The target is the bacterial transcriptional repressor NrdR: MRCPKCAAQDDKVIDSRESRDGTSTRRRRECLRCGTRFTTYEEVYRERLRVKKRNGQYEDFDRHKLLMGIEKSCEKRPVTTSQIEGLVDRITTELQNEFVREVPSSVIGERVMQYLRELDEVSYVRFASVYRQFCDADQFIQEIKQLSRKQLRPATPRKKHRKRMKKR

The starting design is a 78-residue minibinder: SLSEEDKRPFLRVLMNELLAYVRMYRNGEISAEEMIEKLDEYIEKFRALRRQFRDEEYRDLVSRIVREVEEARRAIAQ

Co-folded model of the target and the binder:
């Protein structure tokens, strides 16, 4: 390591301690040129995730952008900043464990919707309405009609013979 | 109770959620009994939402949605 005092790159490790979970190592080092002692931390390098947008473009995964998007959906809702931050951290950790270098933006959006739905339904609805391209009502109705295996509601109306609704 | 601004997105969410189950049913991923259960569940959700709309056009739209879902439910149940 470069010495913080004299810039020499020749040192010895005089002590090493691992973190309790084993994810980082703290090393005490001594510069062989000037004798200055300094501390370094070593941890597994993880490249920042790239987000693959629906249009095929890429951007860096940005925790702050995700946080702001969720906060907007939760405006005037009984959802605390702590809950939102915890959600963002959980999503970030899960994505980092499941993906190596890139993640589709759709995966991020679905994960957010999953957790928001458990947290606050209105916040979920607001997020989902911006995030998904929902079908219109006519398209929905056409899909529902296809569940009827028969398209056999006759074009001829089944007129009820009760053409009179009143008596004299 | 929902603001008017939130009611329209809520309607779209309900439609999209039910449509996902419909597609699962067509693909054989859920049974007719499961599909009927979801249709009944969403009929009640659409009715509850309809009561909250003040806009007559949206109330009529949701009434039409409910009628079509009820018809499909009956067709599957026979």
């Amino acid at each position: 390591m470069r010495c913080p005092k004299c810039a020499a790159q020749d040192d010895k490790v005089i002590d090493s301690r691992e973190s309790r979970d084993g994810t980082s190592t703290r090393r005490r080092r001594e510069c062989l040129r000037c004798g200055t002692r300094f501390t370094t931390y070593e941890e597994v390098y993880r490249e920042r995730l790239r987000v693959k947008k629906r249009n095929g473009q890429y951007e860096d995964f940005d925790r702050h952008k995700l946080l702001m998007g969720i906060e907007k959906s939760c405006e005037k809702r009984p959802v605390t900043t702590s809950q939102i931050e915890g959600l963002v951290d959980r999503i970030t950790t899960e994505l980092q464990n499941e993906f190596v270098r890139e993640v589709p933006s759709s995966v991020i959006g679905e994960r957010v919707m999953q957790y928001l739905r458990e947290l606050d339904e209105v916040s979920y609805v607001r997020f989902a309405s911006v995030y998904r391209q929902f079908c219109d009502a006519d398209q929905f109705i056409q899909e529902i009609k296809q569940l009827s295996r028969k398209q056999l509601r006759p074009a001829t109306p089944r007129k009820k013979h009760r053409k009179r609704m009143k008596k004299r | 109770s929902l603001s008017e601004e939130d009611k329209r997105p809520f309607l779209r969410v309900l439609m999209n959620e039910l449509l996902a189950y419909v597609r699962m049913y067509r693909n054989g991923e859920i049974s007719a009994e499961e599909m009927i259960e979801k249709l009944d569940e969403y009929i009640e959700k659409f009715r509850a939402l309809r009561r909250q709309f003040r806009d007559e056009e949206y109330r009529d739209l949701v009434s039409r949605i409910v009628r079509e879902v009820e018809e499909a439910r009956r067709a599957i149940a026979q």

Its first and third helices make most of the interface. Helix 1 runs from the target's R117–S129 stretch, past the loop carrying F134, and along the helix bearing F140 and L147, where helix 3 joins it. Below, residues numbered above 100 are the target's, and the rest are the binder's unless noted. All structures and binding outcomes here are predicted, not measured.

## Mutant 1: L2I, Y42F

L2, near the binder's N terminus, grazes V122, and Y42 in helix 2 grazes R117. With L2I and Y42F, predicted binding comes out about equal to that of the starting design, which remains the current lead. Neither new side chain holds a steady target contact, so these conservative substitutions probably have little to disturb.

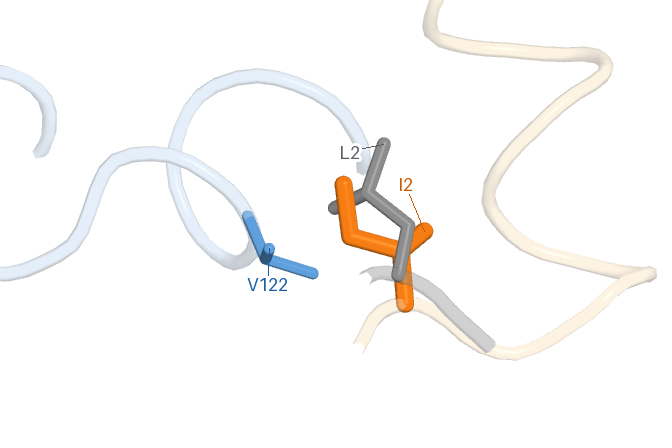
L2I near target V122, with the old binder laid onto the new pose; in close-ups the old side chain is gray, the new one orange and the target's residues blue. Here and below, any dashes link polar atoms that lie close in one sampled model; the text counts only contacts that most of the models share.

## Mutant 2: M15Y, L18E, L19Q, I76V

In helix 1, M15, L18 and L19 all lie against F140, with M15 also reaching A137 and L19 reaching E143. I76 in helix 3 meets L147. With these substitutions applied, predicted binding is greatly reduced, and no reliable pose emerges. I suspect that putting a charge and an amide into the greasy cluster around F140 is costly, although the substitutions cannot be separated.

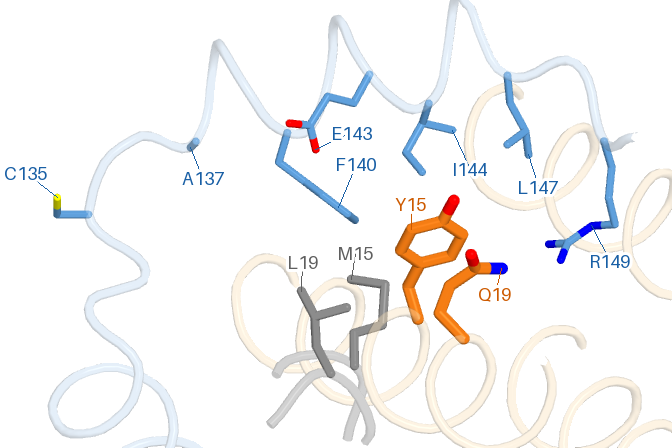
M15Y and L19Q, with target residues including A137, F140 and E143.

## Mutant 3: P9W, L61W

P9 in helix 1 rests on S129, and L61 in helix 3 on A137. The model estimates that P9W and L61W together diminish binding. It cannot place this mutant with confidence, so there are no contacts to read. Both positions face small target side chains, and an indole may be too bulky at one or both.

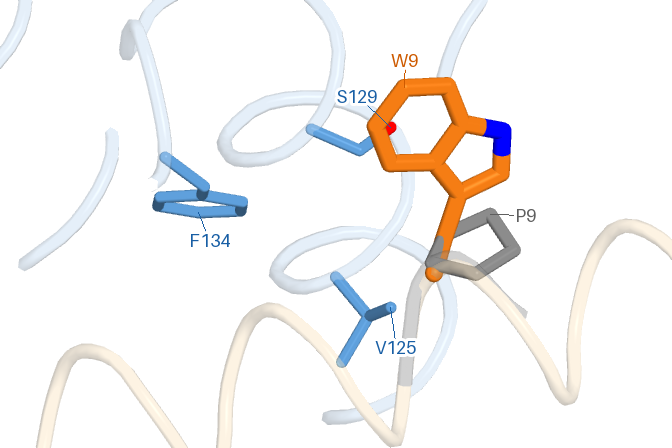
P9W near target V125, S129 and F134, with the mutant laid onto the earlier design's pose.

## Mutant 4: D6R, R23S, A72R, I76V

D6 and R23 form salt bridges with R126 and E143, respectively, while A72 and I76 sit against L147. Assuming the binder acquires these substitutions, the complex is predicted to be less stable. Again the pose is uncertain. Plausibly, D6R turns attraction to R126 into repulsion, R23S forfeits its ion pair, and A72R crowds a spot that held only a methyl group.

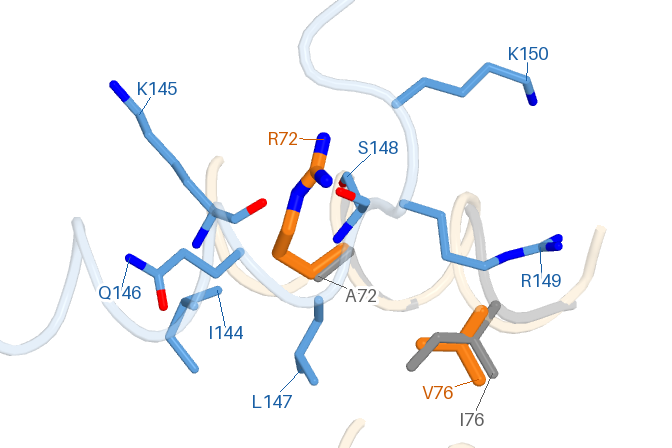
A72R and I76V near target I144, L147 and S148, with the mutant laid onto the earlier design's pose.

## Mutant 5: P9L, V13F

One helical turn apart, P9 touches S129 and V13 sits on the patch formed by Y124, V125 and F134. With P9L and V13F, the binder is expected to bind far more tightly, and this mutant becomes the current lead.

L9 now leans on R126, while F13 occupies valine's patch with a larger, aromatic surface. Nearby, F10 picks up V122 and R12 hydrogen-bonds to the F134 backbone. E17 loses its links to R117 and Y124, but K45 also escapes the like charge of R117. Fuller hydrophobic packing is the likely benefit, perhaps helped by a more regular helix without proline.

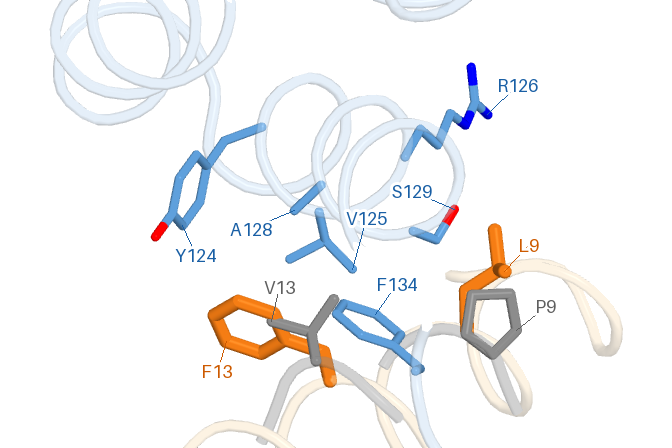
V13F and P9L, with target residues including Y124, V125, R126 and F134.

## Mutant 6: R12F, R23N, A72S, I76H

R12 lies along F134 and bonds to its backbone, R23 pairs with E143, and A72 and I76 contact L147. Think of this set as a predicted downgrade to binding.

F12 touches F134 and D136 but loses the hydrogen bond, and N23 has no steady partner. S72 hydrogen-bonds to S148, and H76 to the L152 backbone, as the binder picks up the target's tail. Those additions apparently do not repay the losses nearer the centre of the interface.

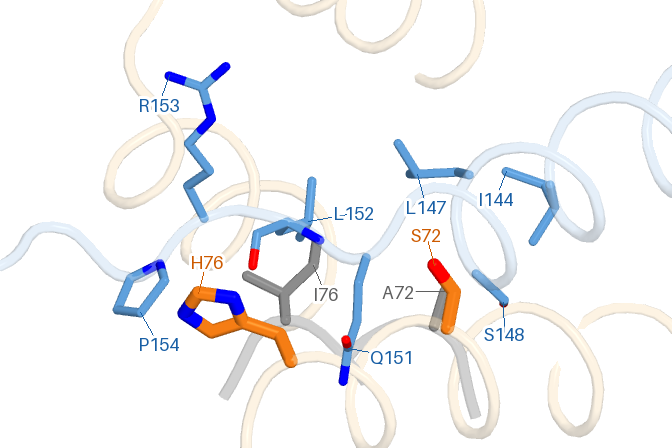
I76H and A72S, with target residues including L147, S148 and L152.

## Mutant 7: R12K, N16T, R64E, E71K

R12 and N16 both contact F134, with R12 also bonding to its backbone. In helix 3, R64 pairs with D138 and touches I141, while E71 only brushes S148. With these substitutions, predicted binding comes out stronger than for the current lead, and all are carried forward.

K12 and T16 stay on F134, and T16 adds a hydrogen bond to the C135 backbone, which may offset the one lost at position 12. A72 gains a backbone hydrogen bond to S148, which K71 still only brushes. E64 keeps I141 but gives up the salt bridge, so that pair looks dispensable. The threonine is an attractive explanation, though it is not tested alone.

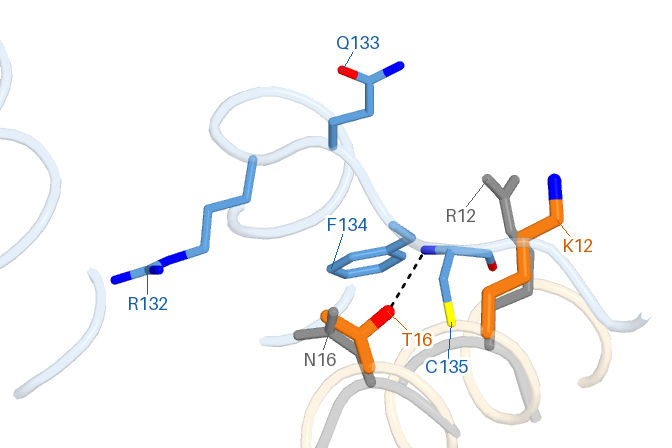
N16T and R12K beside target R132, Q133, F134 and C135.

## Mutant 8: L14Y, R26K, E37A, I76V

L14 in helix 1 and E37 in helix 2 have no steady target contact. R26 now engages both the side chain and backbone of E143, and I76 rests on L147. With these substitutions applied, modelled binding is enhanced, and this mutant takes over as the current lead.

K26 hydrogen-bonds to Q146 and lays its aliphatic stem on L147, leaving E143 to R23. V76 scarcely reaches L147, and Y14 and A37 remain off the interface. Lysine may fit this edge better, but the contacts do not clearly explain the gain.

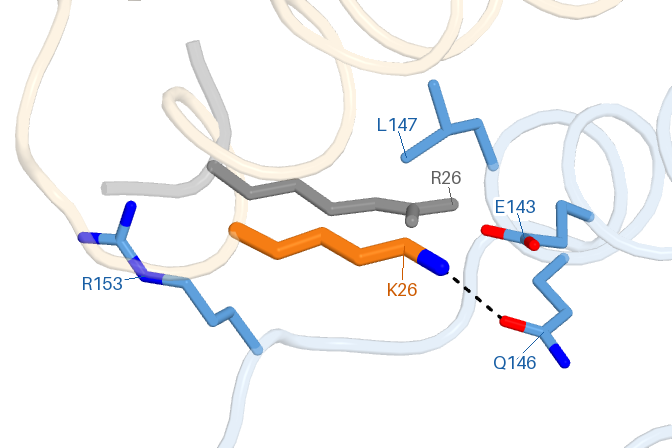
R26K, with target E143, Q146, L147 and R153.

## Mutant 9: M15R, T16D, R23Y, E64I

M15 covers D136, A137 and F140, and T16 holds F134 and the C135 backbone. R23 pairs with E143, and E64 touches I141. The model estimates that these substitutions weaken binding.

R15 retains A137 and F140 and bonds to the C135 backbone, while D16 loses that bond. Y23 merely packs against E143, whose salt bridge passes to K26, and I64 hardly meets I141. The cost may lie in placing charges beside F134 and F140, particularly since aspartate cannot donate a hydrogen bond as threonine does.

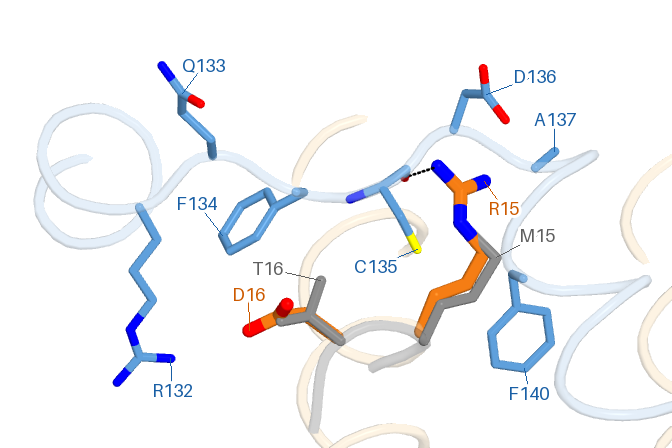
M15R and T16D, with target residues including F134, C135, A137 and F140.

## Mutant 10: L9F, A75L

L9 leans on R126, and A75, near the end of helix 3, on S148. Assuming the binder takes on L9F and A75L, the modelled complex will be less stable.

F9 reaches both R126 and S129, and L75 stays on S148. However, the A72 hydrogen bond to S148 disappears, as does the E17–R117 salt bridge, which had re-formed in the current lead. Extra bulk at the two ends may nudge the binder out of its seat.

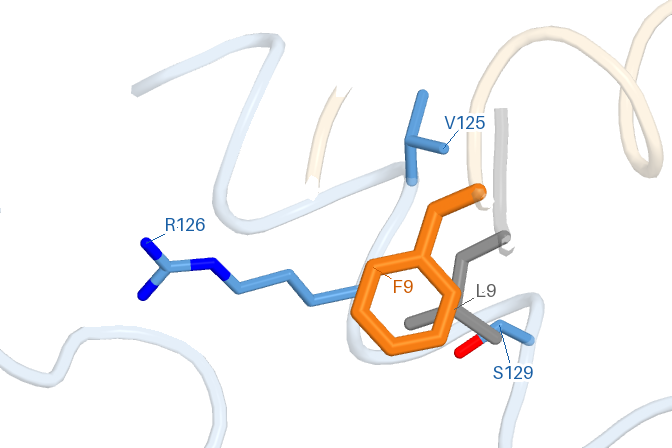
L9F beside target V125, R126 and S129.

## Mutant 11: F13K, E17Q

F13 fills the Y124, V125 and F134 patch, and E17 pairs with R117. With F13K and E17Q, the binder is expected to bind less tightly.

Neither replacement keeps a steady contact, and the pose shifts. L2, D6 and L9 lose their partners, while the binder's D55 and E57 find the target's K72 and K65. A charged lysine is a poor match for an aromatic patch, which probably explains the move, though neutralizing E17 may contribute.

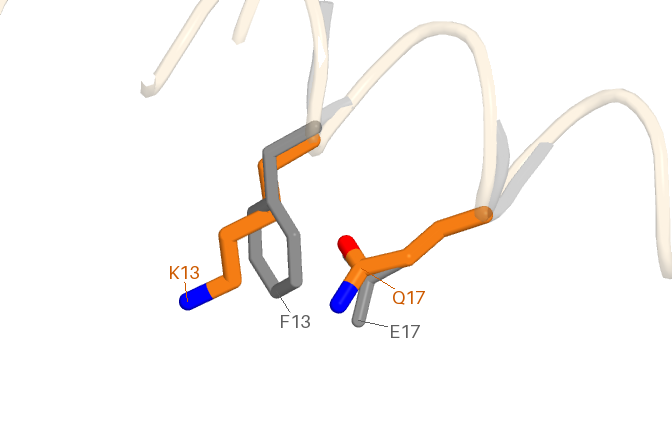
F13K and E17Q, with the old binder laid onto the new pose and no target residue close enough to be drawn.

## Mutant 12: F10L, L18M, R23I, E68L

F10 spans E121, V122 and V125, L18 meets F140, R23 pairs with E143, and E68 lies against K145. Think of these substitutions as a large downgrade to predicted binding.

L10 lets go of V122, M18 stays on F140, and I23 has no steady contact. L68 spreads over I141, I144 and K145, but E64 and I65 lose I141. The new leucine thus seems to displace existing packing, while the binder also surrenders an aromatic ring and a salt bridge.

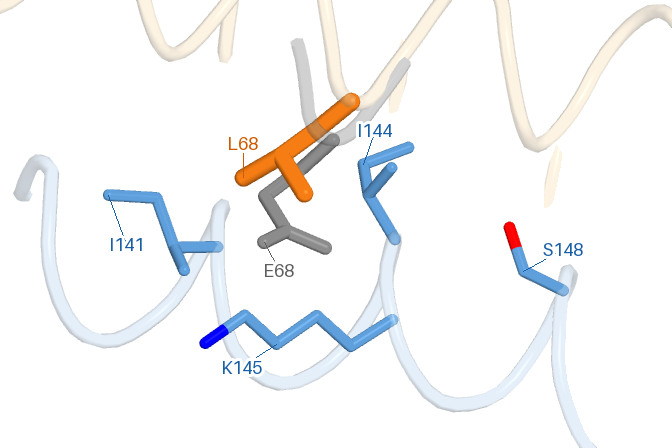
E68L, with target I141, I144, K145 and S148.

## Mutant 13: L9W, L18Y, V22F, I65D

L9 contacts R126, L18 contacts F140, V22 contacts L147, and I65 in helix 3 sits on F140 and I141. With these substitutions, computed binding comes out far weaker than for the current lead, and no dependable pose is found. Aspartate would bring an unpaired charge against hydrophobic side chains, and the larger rings may overfill their sites. Both mutants with tryptophan at position 9 lack a reliable pose, though neither isolates it.

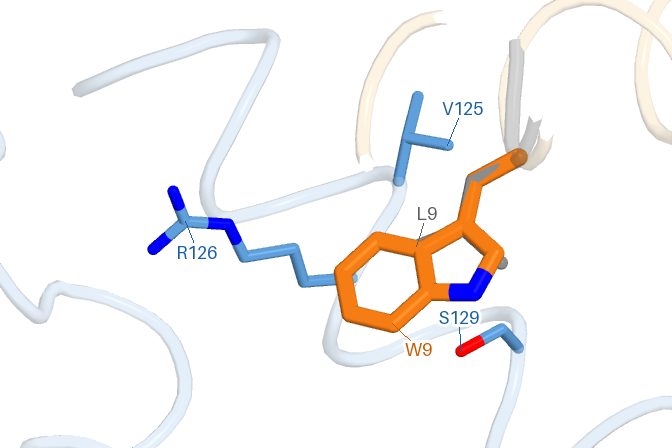
L9W near target V125, R126 and S129, with the mutant laid onto the earlier design's pose.

## Mutant 14: L9P, F13V, K26R, V76I

These substitutions restore starting residues where L9 meets R126, F13 covers its aromatic patch, K26 engages Q146 and L147, and V76 skims L147. With the reversions applied, predicted binding is sharply reduced.

P9 only grazes V125 and S129. V13 keeps Y124 and V125 but misses F134, which T16 also stops packing against. R26 returns to E143 and I76 to L147. This mirrors mutant 5, supporting the idea that L9 and F13 together seat helix 1.

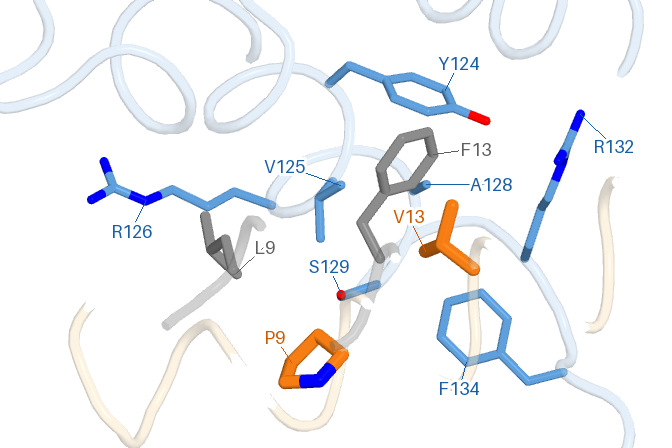
F13V and L9P, with target residues including Y124, V125, S129 and F134.

## Mutant 15: F10W, E17K, L61V, A75V

F10 lies across E121, V122 and V125, and E17 pairs with R117. L61 touches A137, and A75 touches S148. By the model's estimate, these substitutions diminish binding.

W10 loses V122, as leucine did, and K17 puts a positive charge next to R117. V61 falls almost short of A137, while V75 keeps S148. Charge repulsion and thinner packing could both be responsible.

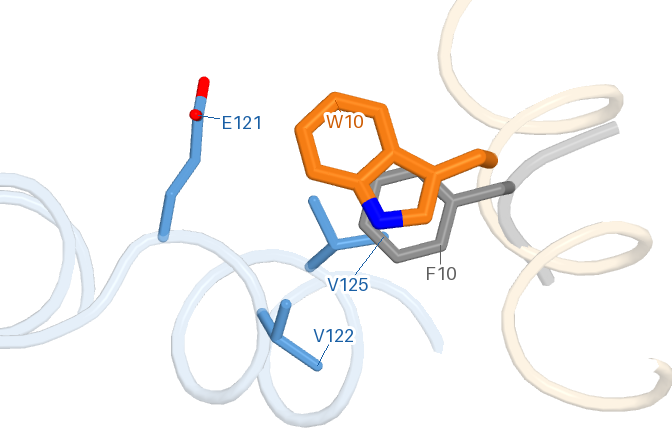
F10W beside target E121, V122 and V125.

## Mutant 16: Y25K, K26Y

At the end of helix 1, Y25 and K26 both touch L147, and K26 hydrogen-bonds to Q146. Assuming the binder acquires this swap, the complex is predicted to be about as stable as before, so the current lead stands.

K25 has little contact with L147, but Y26 packs against Q146 and L147 and hydrogen-bonds to their backbone. The ring seems to make up at one position what is lost at the other.

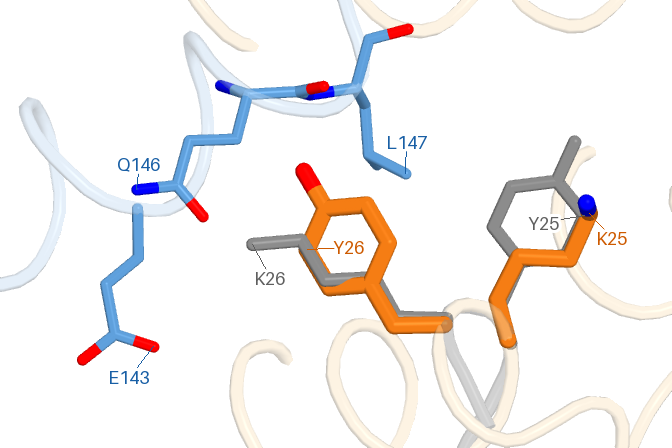
K26Y and Y25K near target E143, Q146 and L147, with the old binder laid onto the new pose.

## The final design

The best design overall is mutant 8: SLSEEDKRLFLKFYMTELLAYVRMYKNGEISAEEMIAKLDEYIEKFRALRRQFRDEEYRDLVSEIVREVEKARRAVAQ

It combines P9L, R12K, V13F, L14Y, N16T, R26K, E37A, R64E, E71K and I76V. Its interface is modelled with confidence, and it is predicted to bind far better than the start.

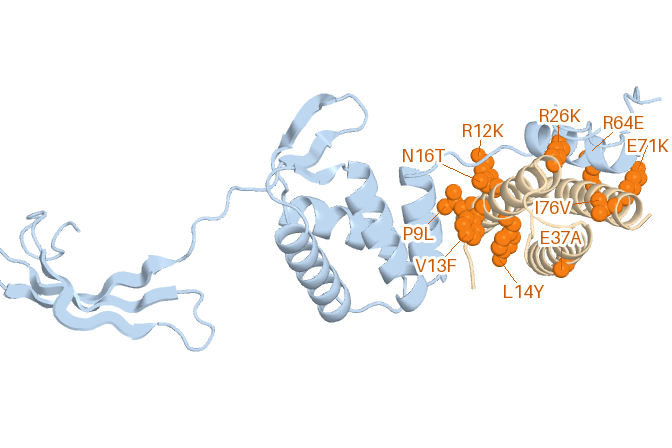
The whole final complex, with the target pale blue, the binder pale orange and side chains that differ from the start as orange spheres.

## What this target wants

The predictions favor a binder that covers two hydrophobic areas. Around V122, Y124, V125 and F134, they favor phenylalanines at positions 10 and 13, with leucine at 9 against neighbouring R126. Around F140, I141 and L147, they favor the nonpolar side chains of M15, L18, L19, V22, F46, I65 and V69. Between these areas, threonine at 16 can hydrogen-bond to the C135 backbone.

At the rim, the favored arrangement is acidic residues at 6 and 17 facing R126 and R117, arginine at 23 facing E143, and small alanines at 72 and 75. Every mutant that replaces R23 is predicted to bind worse, whereas positions 25 and 26 tolerate swapping tyrosine and lysine.

Because substitutions always come in groups, these individual preferences remain inferences. Taken together, the predictions argue against charges in the hydrophobic areas, like charges across the rim, proline or large rings at position 9, and extra bulk against S148.